Side-chain swaps in a minibinder against LivF

The target was LivF, the ATP-binding protein of a bacterial branched-chain amino acid transporter: MLTISNLSVAYGNAAPVLESLDFSVPTEGTTALLGSNGAGKTTLMRALSSTLRFHGGRILSGTITFEGSPLQSKPAAAIVRSGLVQSPEGRHVFATLTVDENLTAGATTASSRRVRDEAREHAYSIFPRLAERRAQHAATLSGGEQQMLAIARALMSGPRMLLLDEPSLGLAPKLVHQVGEIVRTVAERGIGVLLVEQNAAMALSVADRAAVLDGGRIVADGSAAELEDSSRVRDLYLGGAHQYELTIDSAANQKHLTKWAHR

The starting binder had 84 residues: MSEEEVRRRADNAADEIVRMIGSAETEEELEQLMEEVLEFKELVEEVRREGRKELLEELEEVFDQILRLLYRFLEEFDLREERR

Computed backbone of the complex, before any changes:
């Protein structure tokens, strides 16, 4: 369980970007965090990875715990060793290296060759298509296979929870669908997934639970089905680049939703 | 190629990779870093072709460490970039 309690974050002397944020993510299944650019998603990901200070940010108040242990005082390497692993937006595979070499690069927490080799076999068991291509250069993989490899590489550190930061951003609809299937595959293997996305349709199609971040606060929270019927989710589609068939109610747009009022 | 020469080339390449990881800040410098990584890989492949199993296993372990260090560096580099 990743638990965020009363978290406020600011940069320099500016007003808080995250303000009294309460949010929790199970170590099983897929949770979607939705929101437009500027809602605070990047700031939250920086707090979870211990990289706020590189951007002039700091935690003003609140706590972050993972599996009962505080994360706020831990360096990034210790967070990864605790089982919370982020796959950042925009950094794809090493094109001139093989599939096998790309996977090996992700074994950053491996204490021995045996642990690394076991992690690699586990990743191949999840993604047999990669196992078939282990000696191929990553550049020769399809775009969907490259995305699969990037995620599989993140799995090499043995995460209990995988954080995916806008993995569908800028992708054609076919590739967005493939990202969704990859997320489903990872979650079916008992790895918790936090899926941070602007593309609400894809995210809700694979998620069990969802939350909407707006203005540094969680403004809606519930099952994916409940959020799919929400006017808040409809507003997010206006900002998205993706096309999915949507069955969204036509309720009037609301600036603020309470968690318990949203159904 | 002698065992001594292989080790010298491996040490030199590894030292350069570590130095570049500590100083790289531009896309051009990242490309140069990748060229050094590929040069080390080429050394591993030469040793593999020669069938020198013990030396190969040793170099593969060093290369695996290089790959892991590279991934951590690039992940941190990417996370520090402004996205707005």
């Amino acid at each position: 369980m990743l638990t965020i309690s009363n978290l406020s974050v600011a940069y320099g002397n500016a007003a808080p970007v995250l303000e009294s944020l309460d949010f929790s993510v199970p170590t099983e299944g897929t949770t979607a965090l939705l929101g437009s650019n500027g809602a605070g998603k990047t700031t939250l990901m920086r707090a979870l990875s211990s990289t706020l200070r590189f951007h002039g940010g700091r935690i003003l108040s609140g706590t972050i715990t993972f599996e009962g242990s505080p994360l706020q005082s831990k360096p990034a390497a210790a967070i990864v060793r605790s089982g919370l692993v982020q796959s950042p937006e925009g950094r794809h595979v090493f094109a001139t290296l093989t599939v096998d070499e790309n996977l090996t690069a992700g074994a950053t927490t491996a204490s021995s060759r045996r642990v690394r080799d076991e992690a690699r076999e586990h990743a191949y068991s999840i993604f047999p298509r990669l196992a078939e291509r282990r000696a191929q250069h990553a550049a020769t993989l399809s775009g969907g296979e490259q995305q699969m490899l990037a995620i599989a590489r993140a799995l090499m550190s043995g995460p209990r929870m995988l954080l995916l930061d806008e993995p569908s951003l800028g992708l054609a609809p076919k590739l967005v669908h493939q990202v969704g299937e990859i997320v489903r595959t990872v979650a079916e293997r008992g790895i918790g997934v936090l899926l941070v996305e602007q593309n609400a349709a894809m995210a809700l199609s694979v998620a069990d639970r969802a939350a909407v971040l707006d203005g540094g606060r969680i403004v809606a929270d519930g099952s994916a089905a409940e959020l799919e019927d929400s006017s808040r989710v409809r507003d997010l589609y206006l900002g998205g680049a993706h096309q999915y068939e949507l069955t969204i109610d036509s309720a009037a747009n609301q600036k603020h939703l309470t968690k318990w009022a949203h159904r | 190629m002698s065992e001594e020469e292989v080790r010298r080339r491996a040490d030199n390449a590894a030292d350069e990779i570590v130095r570049m990881i500590g100083s790289a800040e531009t896309e051009e410098e990242l490309e140069q870093l990748m060229e050094e990584v590929l040069e080390f890989k080429e050394l591993v492949e030469e040793v593999r072709r020669e069938g020198r199993k013990e030396l190969l296993e040793e170099l593969e372990e060093v290369f695996d460490q290089i790959l892991r260090l590279l991934y951590r560096f690039l992940e941190e580099f990417d996370l520090r970039e402004e996205r707005r």

The binder's third helix, assisted by its second, lay across a site combining nonpolar target residues, such as F94 and A105, with charged ones, such as E101 and R116. All structures here were modeled, and every binding effect is a prediction rather than a measurement. Each mutant was made from, and compared with, the best design so far, called the template.

(1) E61→L and D64→H replaced two binder acids that formed salt bridges with target R116; D64 also touched target T104. Scored against the target, the mutant showed a predicted loss in affinity. It could not be placed reliably, so its contacts were unknown, but removing both acidic partners of the arginine was a plausible cause.

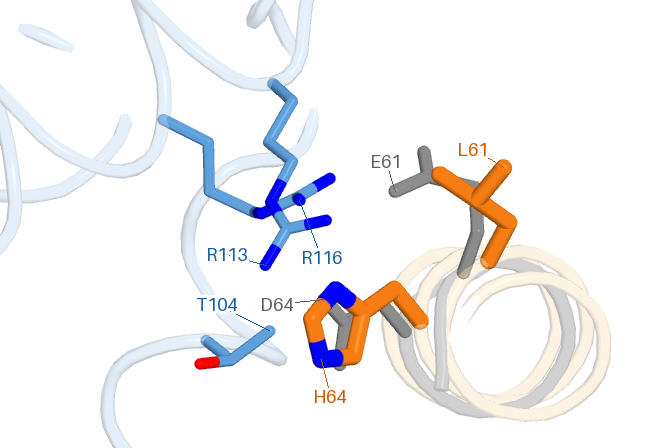
E61→L and D64→H, overlaid on the template's pose near target T104, R113 and R116, with old side chains gray, new ones orange and target residues blue. The close-ups each come from a single predicted structure, whose polar contacts are dashed; a bond that most other predictions lack is treated as absent in the text.

(2) F63→I and Y71→Q removed two aromatic rings, the first resting on target E101 and the second on target F94, A105, G106 and R153. The pair was judged a loss for predicted binding. Again no dependable pose emerged. Reduced packing may have been responsible, although neither swap was tested alone.

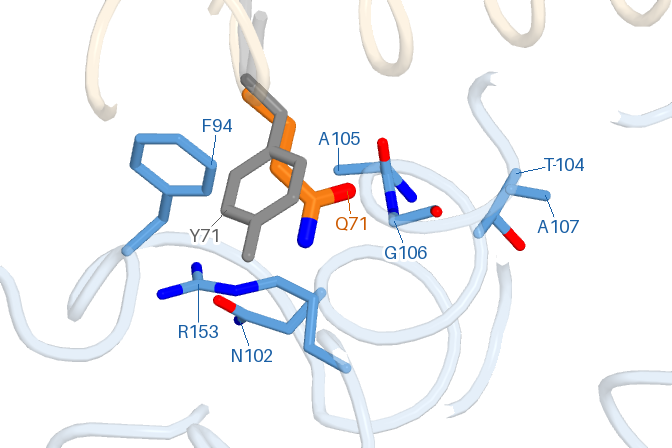
Y71→Q, overlaid on the template's pose near target F94, A105, G106 and R153.

(3) R83→Y and R84→S changed the binder's last two residues, neither in steady contact with the target. Predicted binding was essentially preserved, and the template was kept. Binder Y71 picked up target T108, but the new residues stayed unengaged, which probably explained the lack of effect.

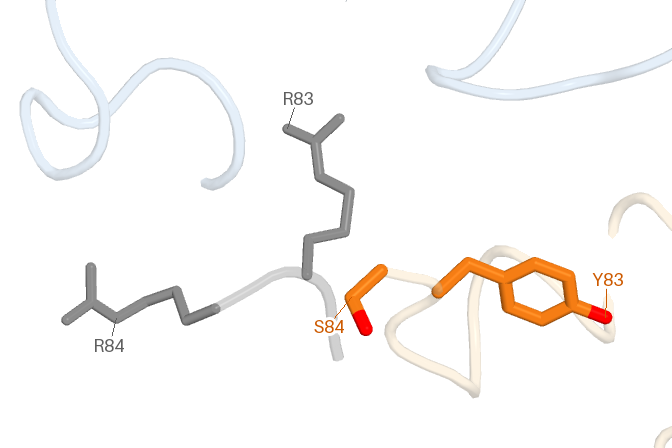
R83→Y and R84→S, with the old binder overlaid on the new pose and no target residue near enough to draw.

(4) R68→M replaced an arginine that lay against target A105 and A107, close to the like charge of target R116. L79→P replaced a leucine that touched target T51 and made a backbone hydrogen bond to target H55. The mutant showed a large gain in computed affinity and became the template. In a shifted pose, M68 packed against target A105, A107, T108 and R116, P79 had no steady contact, and binder M34 reached target L97. Methionine probably relieved charge repulsion while supplying a flexible nonpolar chain, though the proline may also have contributed.

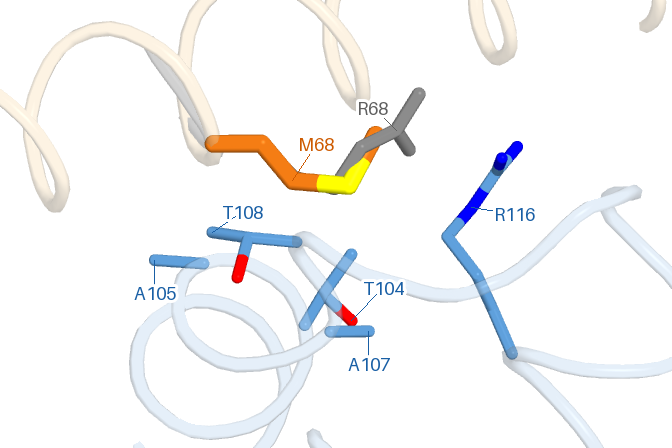
R68→M beside target A105, A107, T108 and R116.

(5) L38→I and L67→I altered leucines that touched target T96 and target E101, T104 and A105, respectively. The swaps amounted to a loss for modeled binding. Both isoleucines kept those partners, and binder E57 added a backbone hydrogen bond to target R113, so the contacts did not explain the result. Isoleucine's branching near the backbone may have suited these helices less well.

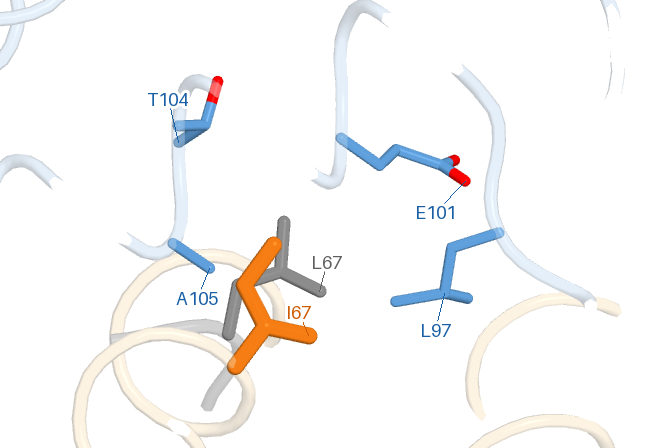
L67→I beside target L97, E101, T104 and A105.

(6) E75→L and D78→W replaced acids that only grazed the target, the first at Q86 and the second at P88, E89 and H92. Predicted binding improved, and both swaps were carried forward. The binder shifted, placing L75 on target P88 and leaving W78 without a steady partner. Binder E61 formed a salt bridge and E57 a backbone hydrogen bond with target R113, while binder E76 met target A76. Trading poorly engaged charges for nonpolar surface may have let the helix settle better.

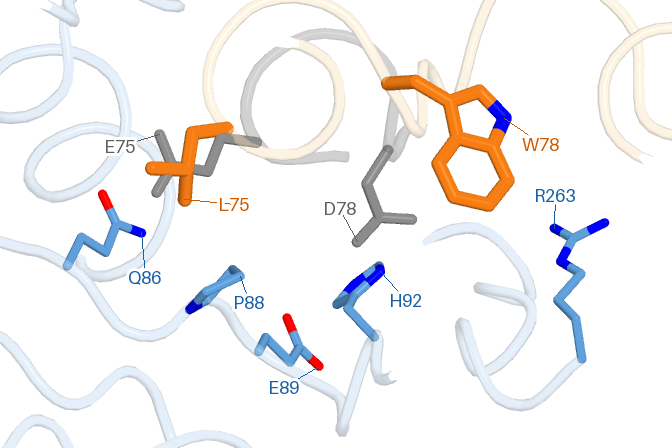
E75→L and D78→W near target Q86, P88, E89 and H92.

(7) R72→E reversed a charge resting on target T108, and L74→S shortened a side chain touching target H92 and F94. The mutant registered a predicted gain in affinity and became the template. With another shift in pose, E72 packed against target A77 and T108 and formed a salt bridge with target R81, while S74 retained target F94. Binder L67 reached target L97, and binder L75 met target A76 and V80. The new charge pair and packing were likely contributors, but the swaps were not separated.

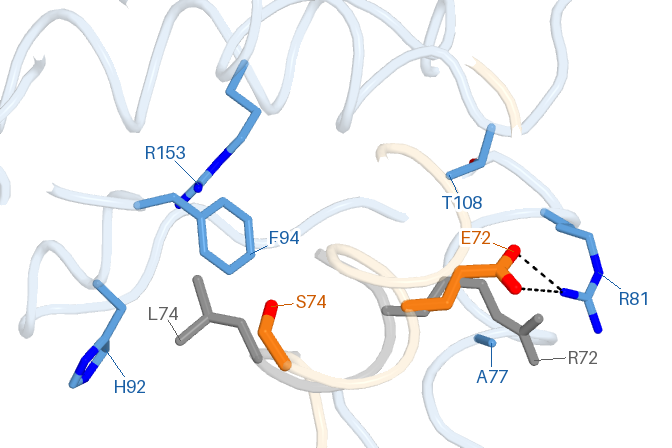
R72→E and L74→S near target A77, R81, H92, F94 and T108.

(8) Y71→L removed the ring lying on target A105, G106 and R153, and W78→D removed one that now touched target H92. Together they were a large loss for predicted binding. L71 contacted target F94, A105 and R153 but not G106, and D78 only brushed target H92. Binder E72 lost target A77, and binder L75 lost target A76 and V80, suggesting that one or both rings helped seat this stretch of helix.

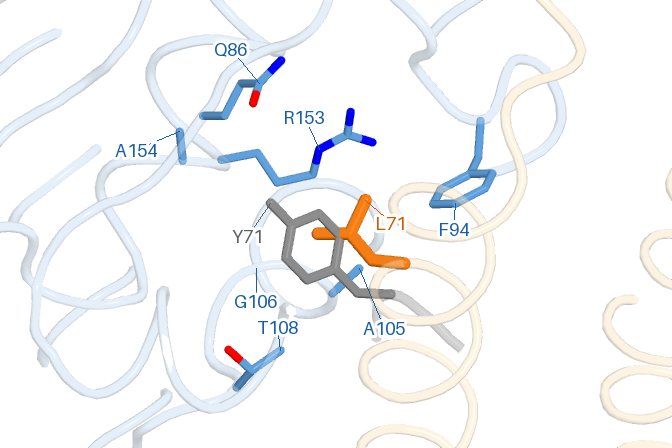
Y71→L among target F94, A105, G106 and R153.

(9) E45→Q and E57→D changed two binder acids that had no stable target partner in the template. Modeled binding was about the same, and the template stood. D57 formed a salt bridge with target R113, while binder L67 lost target L97. These changes may have offset each other, or an exposed salt bridge may have been worth little.

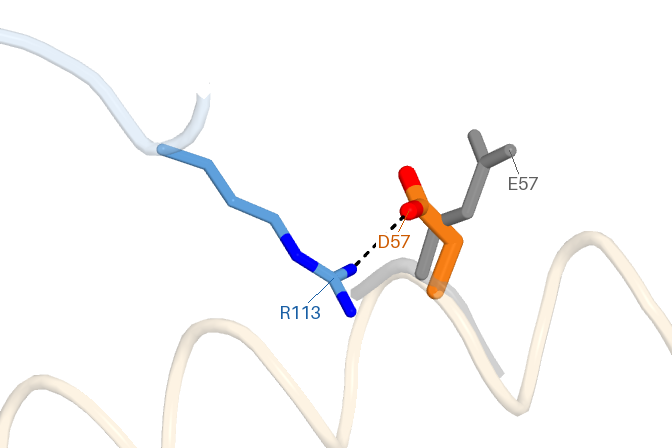
E57→D beside target R113.

(10) V37→N and E82→R affected marginal positions, the first skimming target L97 and the second target H55 and H92. The computed result was a loss in affinity. Both new residues kept those faint contacts, and R82 also grazed target W260, which offered no clear explanation. Asparagine, polar and a poor helix former, may have unsettled the binder's second helix.

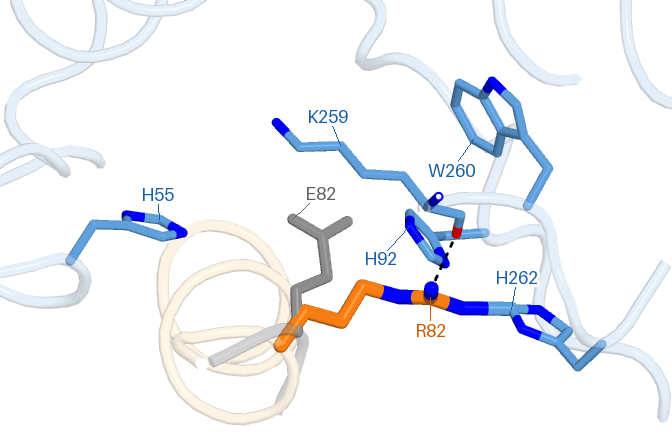
E82→R near target H55, H92 and W260.

(11) E60→Q neutralized an acid paired with target R113, and L70→E put a charge in place of a leucine on target F94. This counted as a loss for predicted binding. Q60 had no steady contact, E70 remained against target F94, and binder L75 left target A76 and V80. The broken salt bridge and the cost of holding a carboxylate against a nonpolar ring probably outweighed contacts gained elsewhere.

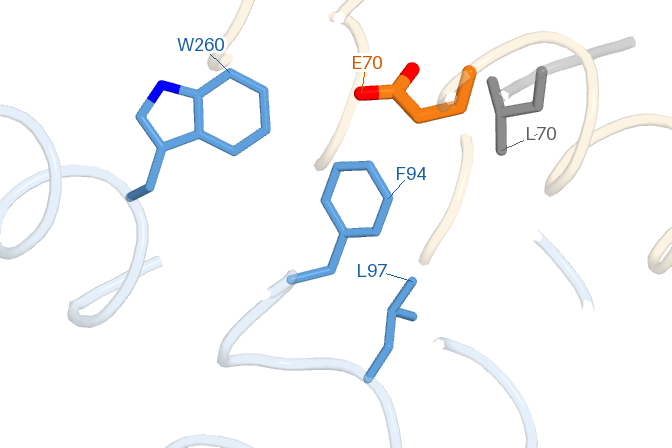
L70→E beside target F94, L97 and W260.

(12) L67→F enlarged a residue set among target L97, E101, T104 and A105, while E72→I replaced the acid paired with target R81. Predicted binding was severely impaired. Both positions kept their packing partners, but the salt bridge disappeared and binder F63 lost target E101. The missing charge, crowding by the larger ring, or both could have accounted for the drop.

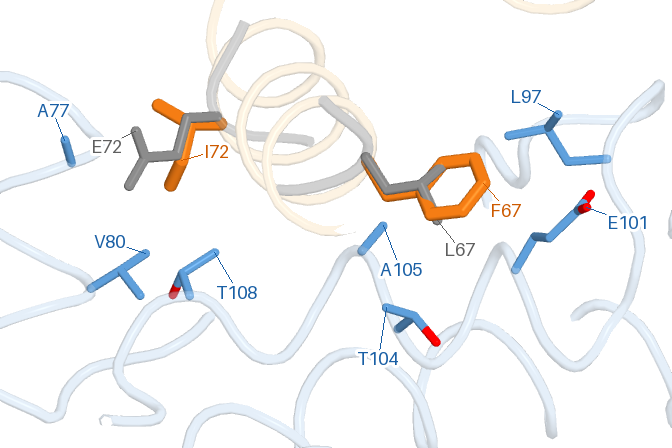
L67→F and E72→I near target A77, L97, E101, T104, A105 and T108.

(13) L75→I reshaped the side chain on target A76 and V80, and W78→L shrank the one on target H92. The mutant showed a loss in modeled affinity. The pose moved, neither new residue held a steady contact, and binder E76 lost a salt bridge with target R53. Shape and reach apparently mattered here, since both replacements were still nonpolar.

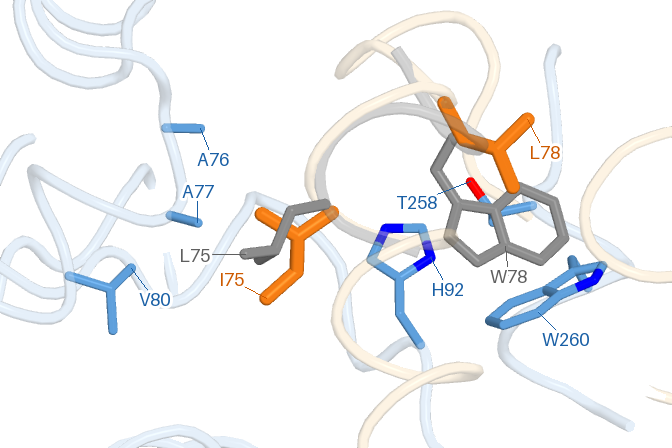
L75→I and W78→L near target A76, V80 and H92.

(14) D64→E lengthened the acid touching target T104 and R116. E76→K reversed a charge that paired with target R53, in a residue that also lay on target F54 and A76 and hydrogen-bonded to the latter's backbone. The prediction was a loss for binding. In a shifted pose, E64 kept its salt bridge but approached the like charge of target D117, and K76 merely brushed target F54. Poorer charge matching at either position was a likely cause.

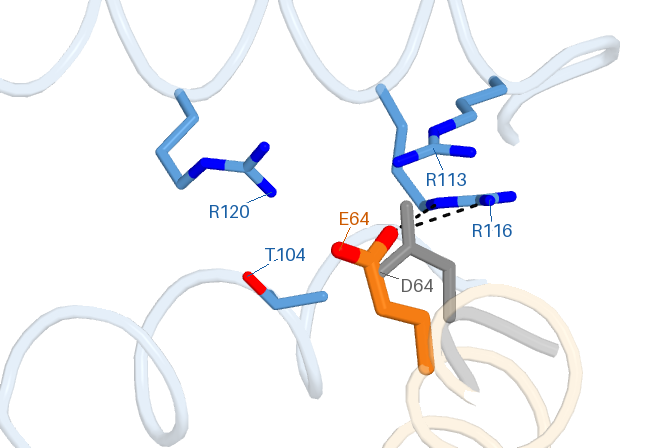
D64→E near target T104, R113, R116 and R120.

(15) E72→W and E76→F put aromatic rings in place of the acids paired with target R81 and R53. Computed binding was impaired. The binder shifted, with W72 covering target A76, A77, V80 and T108, and F76 touching target T51 and A76. Both salt bridges were gone, and the added nonpolar packing seemingly did not make up for them.

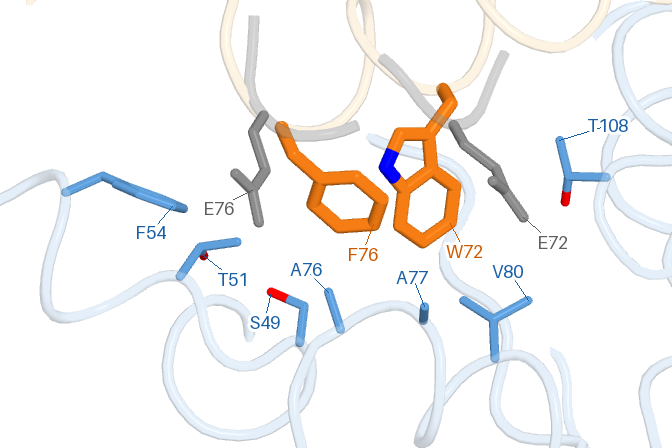
E72→W and E76→F near target T51, F54, A76, A77, V80 and T108.

(16) E60→Y and E76→A replaced the acids paired with target R113 and R53. Scoring indicated a predicted loss in affinity. The pose changed: Y60 leaned on target R113 without a salt bridge, and binder A76 only skimmed target T51 and F54. Every mutant lacking E60 or E76 had fared worse, consistent with a role for their charges, though each carried a second swap.

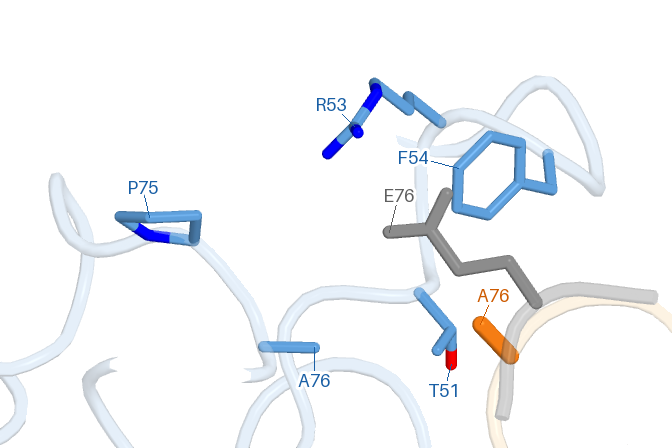
E76→A near target T51, R53, F54 and A76.

The best design was mutant 7, which carried R68→M, R72→E, L74→S, E75→L, D78→W and L79→P and was predicted to bind far better than the start: MSEEEVRRRADNAADEIVRMIGSAETEEELEQLMEEVLEFKELVEEVRREGRKELLEELEEVFDQILMLLYEFSLEFWPREERR

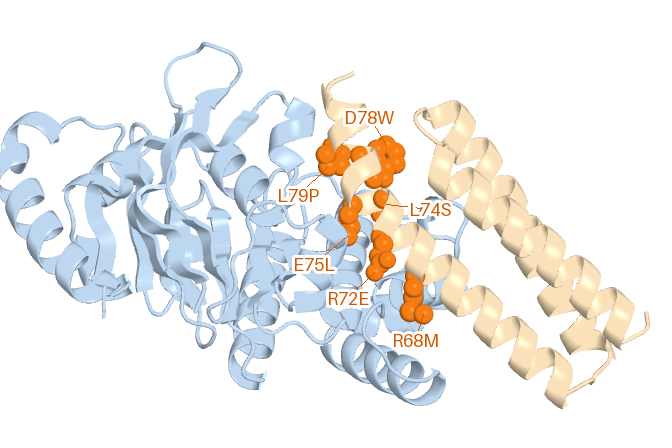
The final complex, with the target pale blue, the binder pale orange and side chains that differ from the start shown as orange spheres.

Overall, the predictions favored a helix with a nonpolar center flanked by acids, although paired swaps left individual contributions uncertain. In the center, they favored leucine at binder position 67 against target L97 and A105, uncharged methionine at 68 beside target R116, and tyrosine at 71 over target G106 and R153. Binder M34 and L70 covered target F94, binder L75 fitted target A76 and V80, and binder W78 reached target H92. Around these, the favored acids were binder E60 for target R113, E61 and D64 for target R116, E72 for target R81 and E76 for target R53, while binder K41 complemented target E101. The predictions argued against positive charge beside the target's arginines, an acid against target F94, smaller replacements for the interface rings, reshaped or enlarged leucines at binder positions 67 and 75, and trading established salt bridges for nonpolar bulk.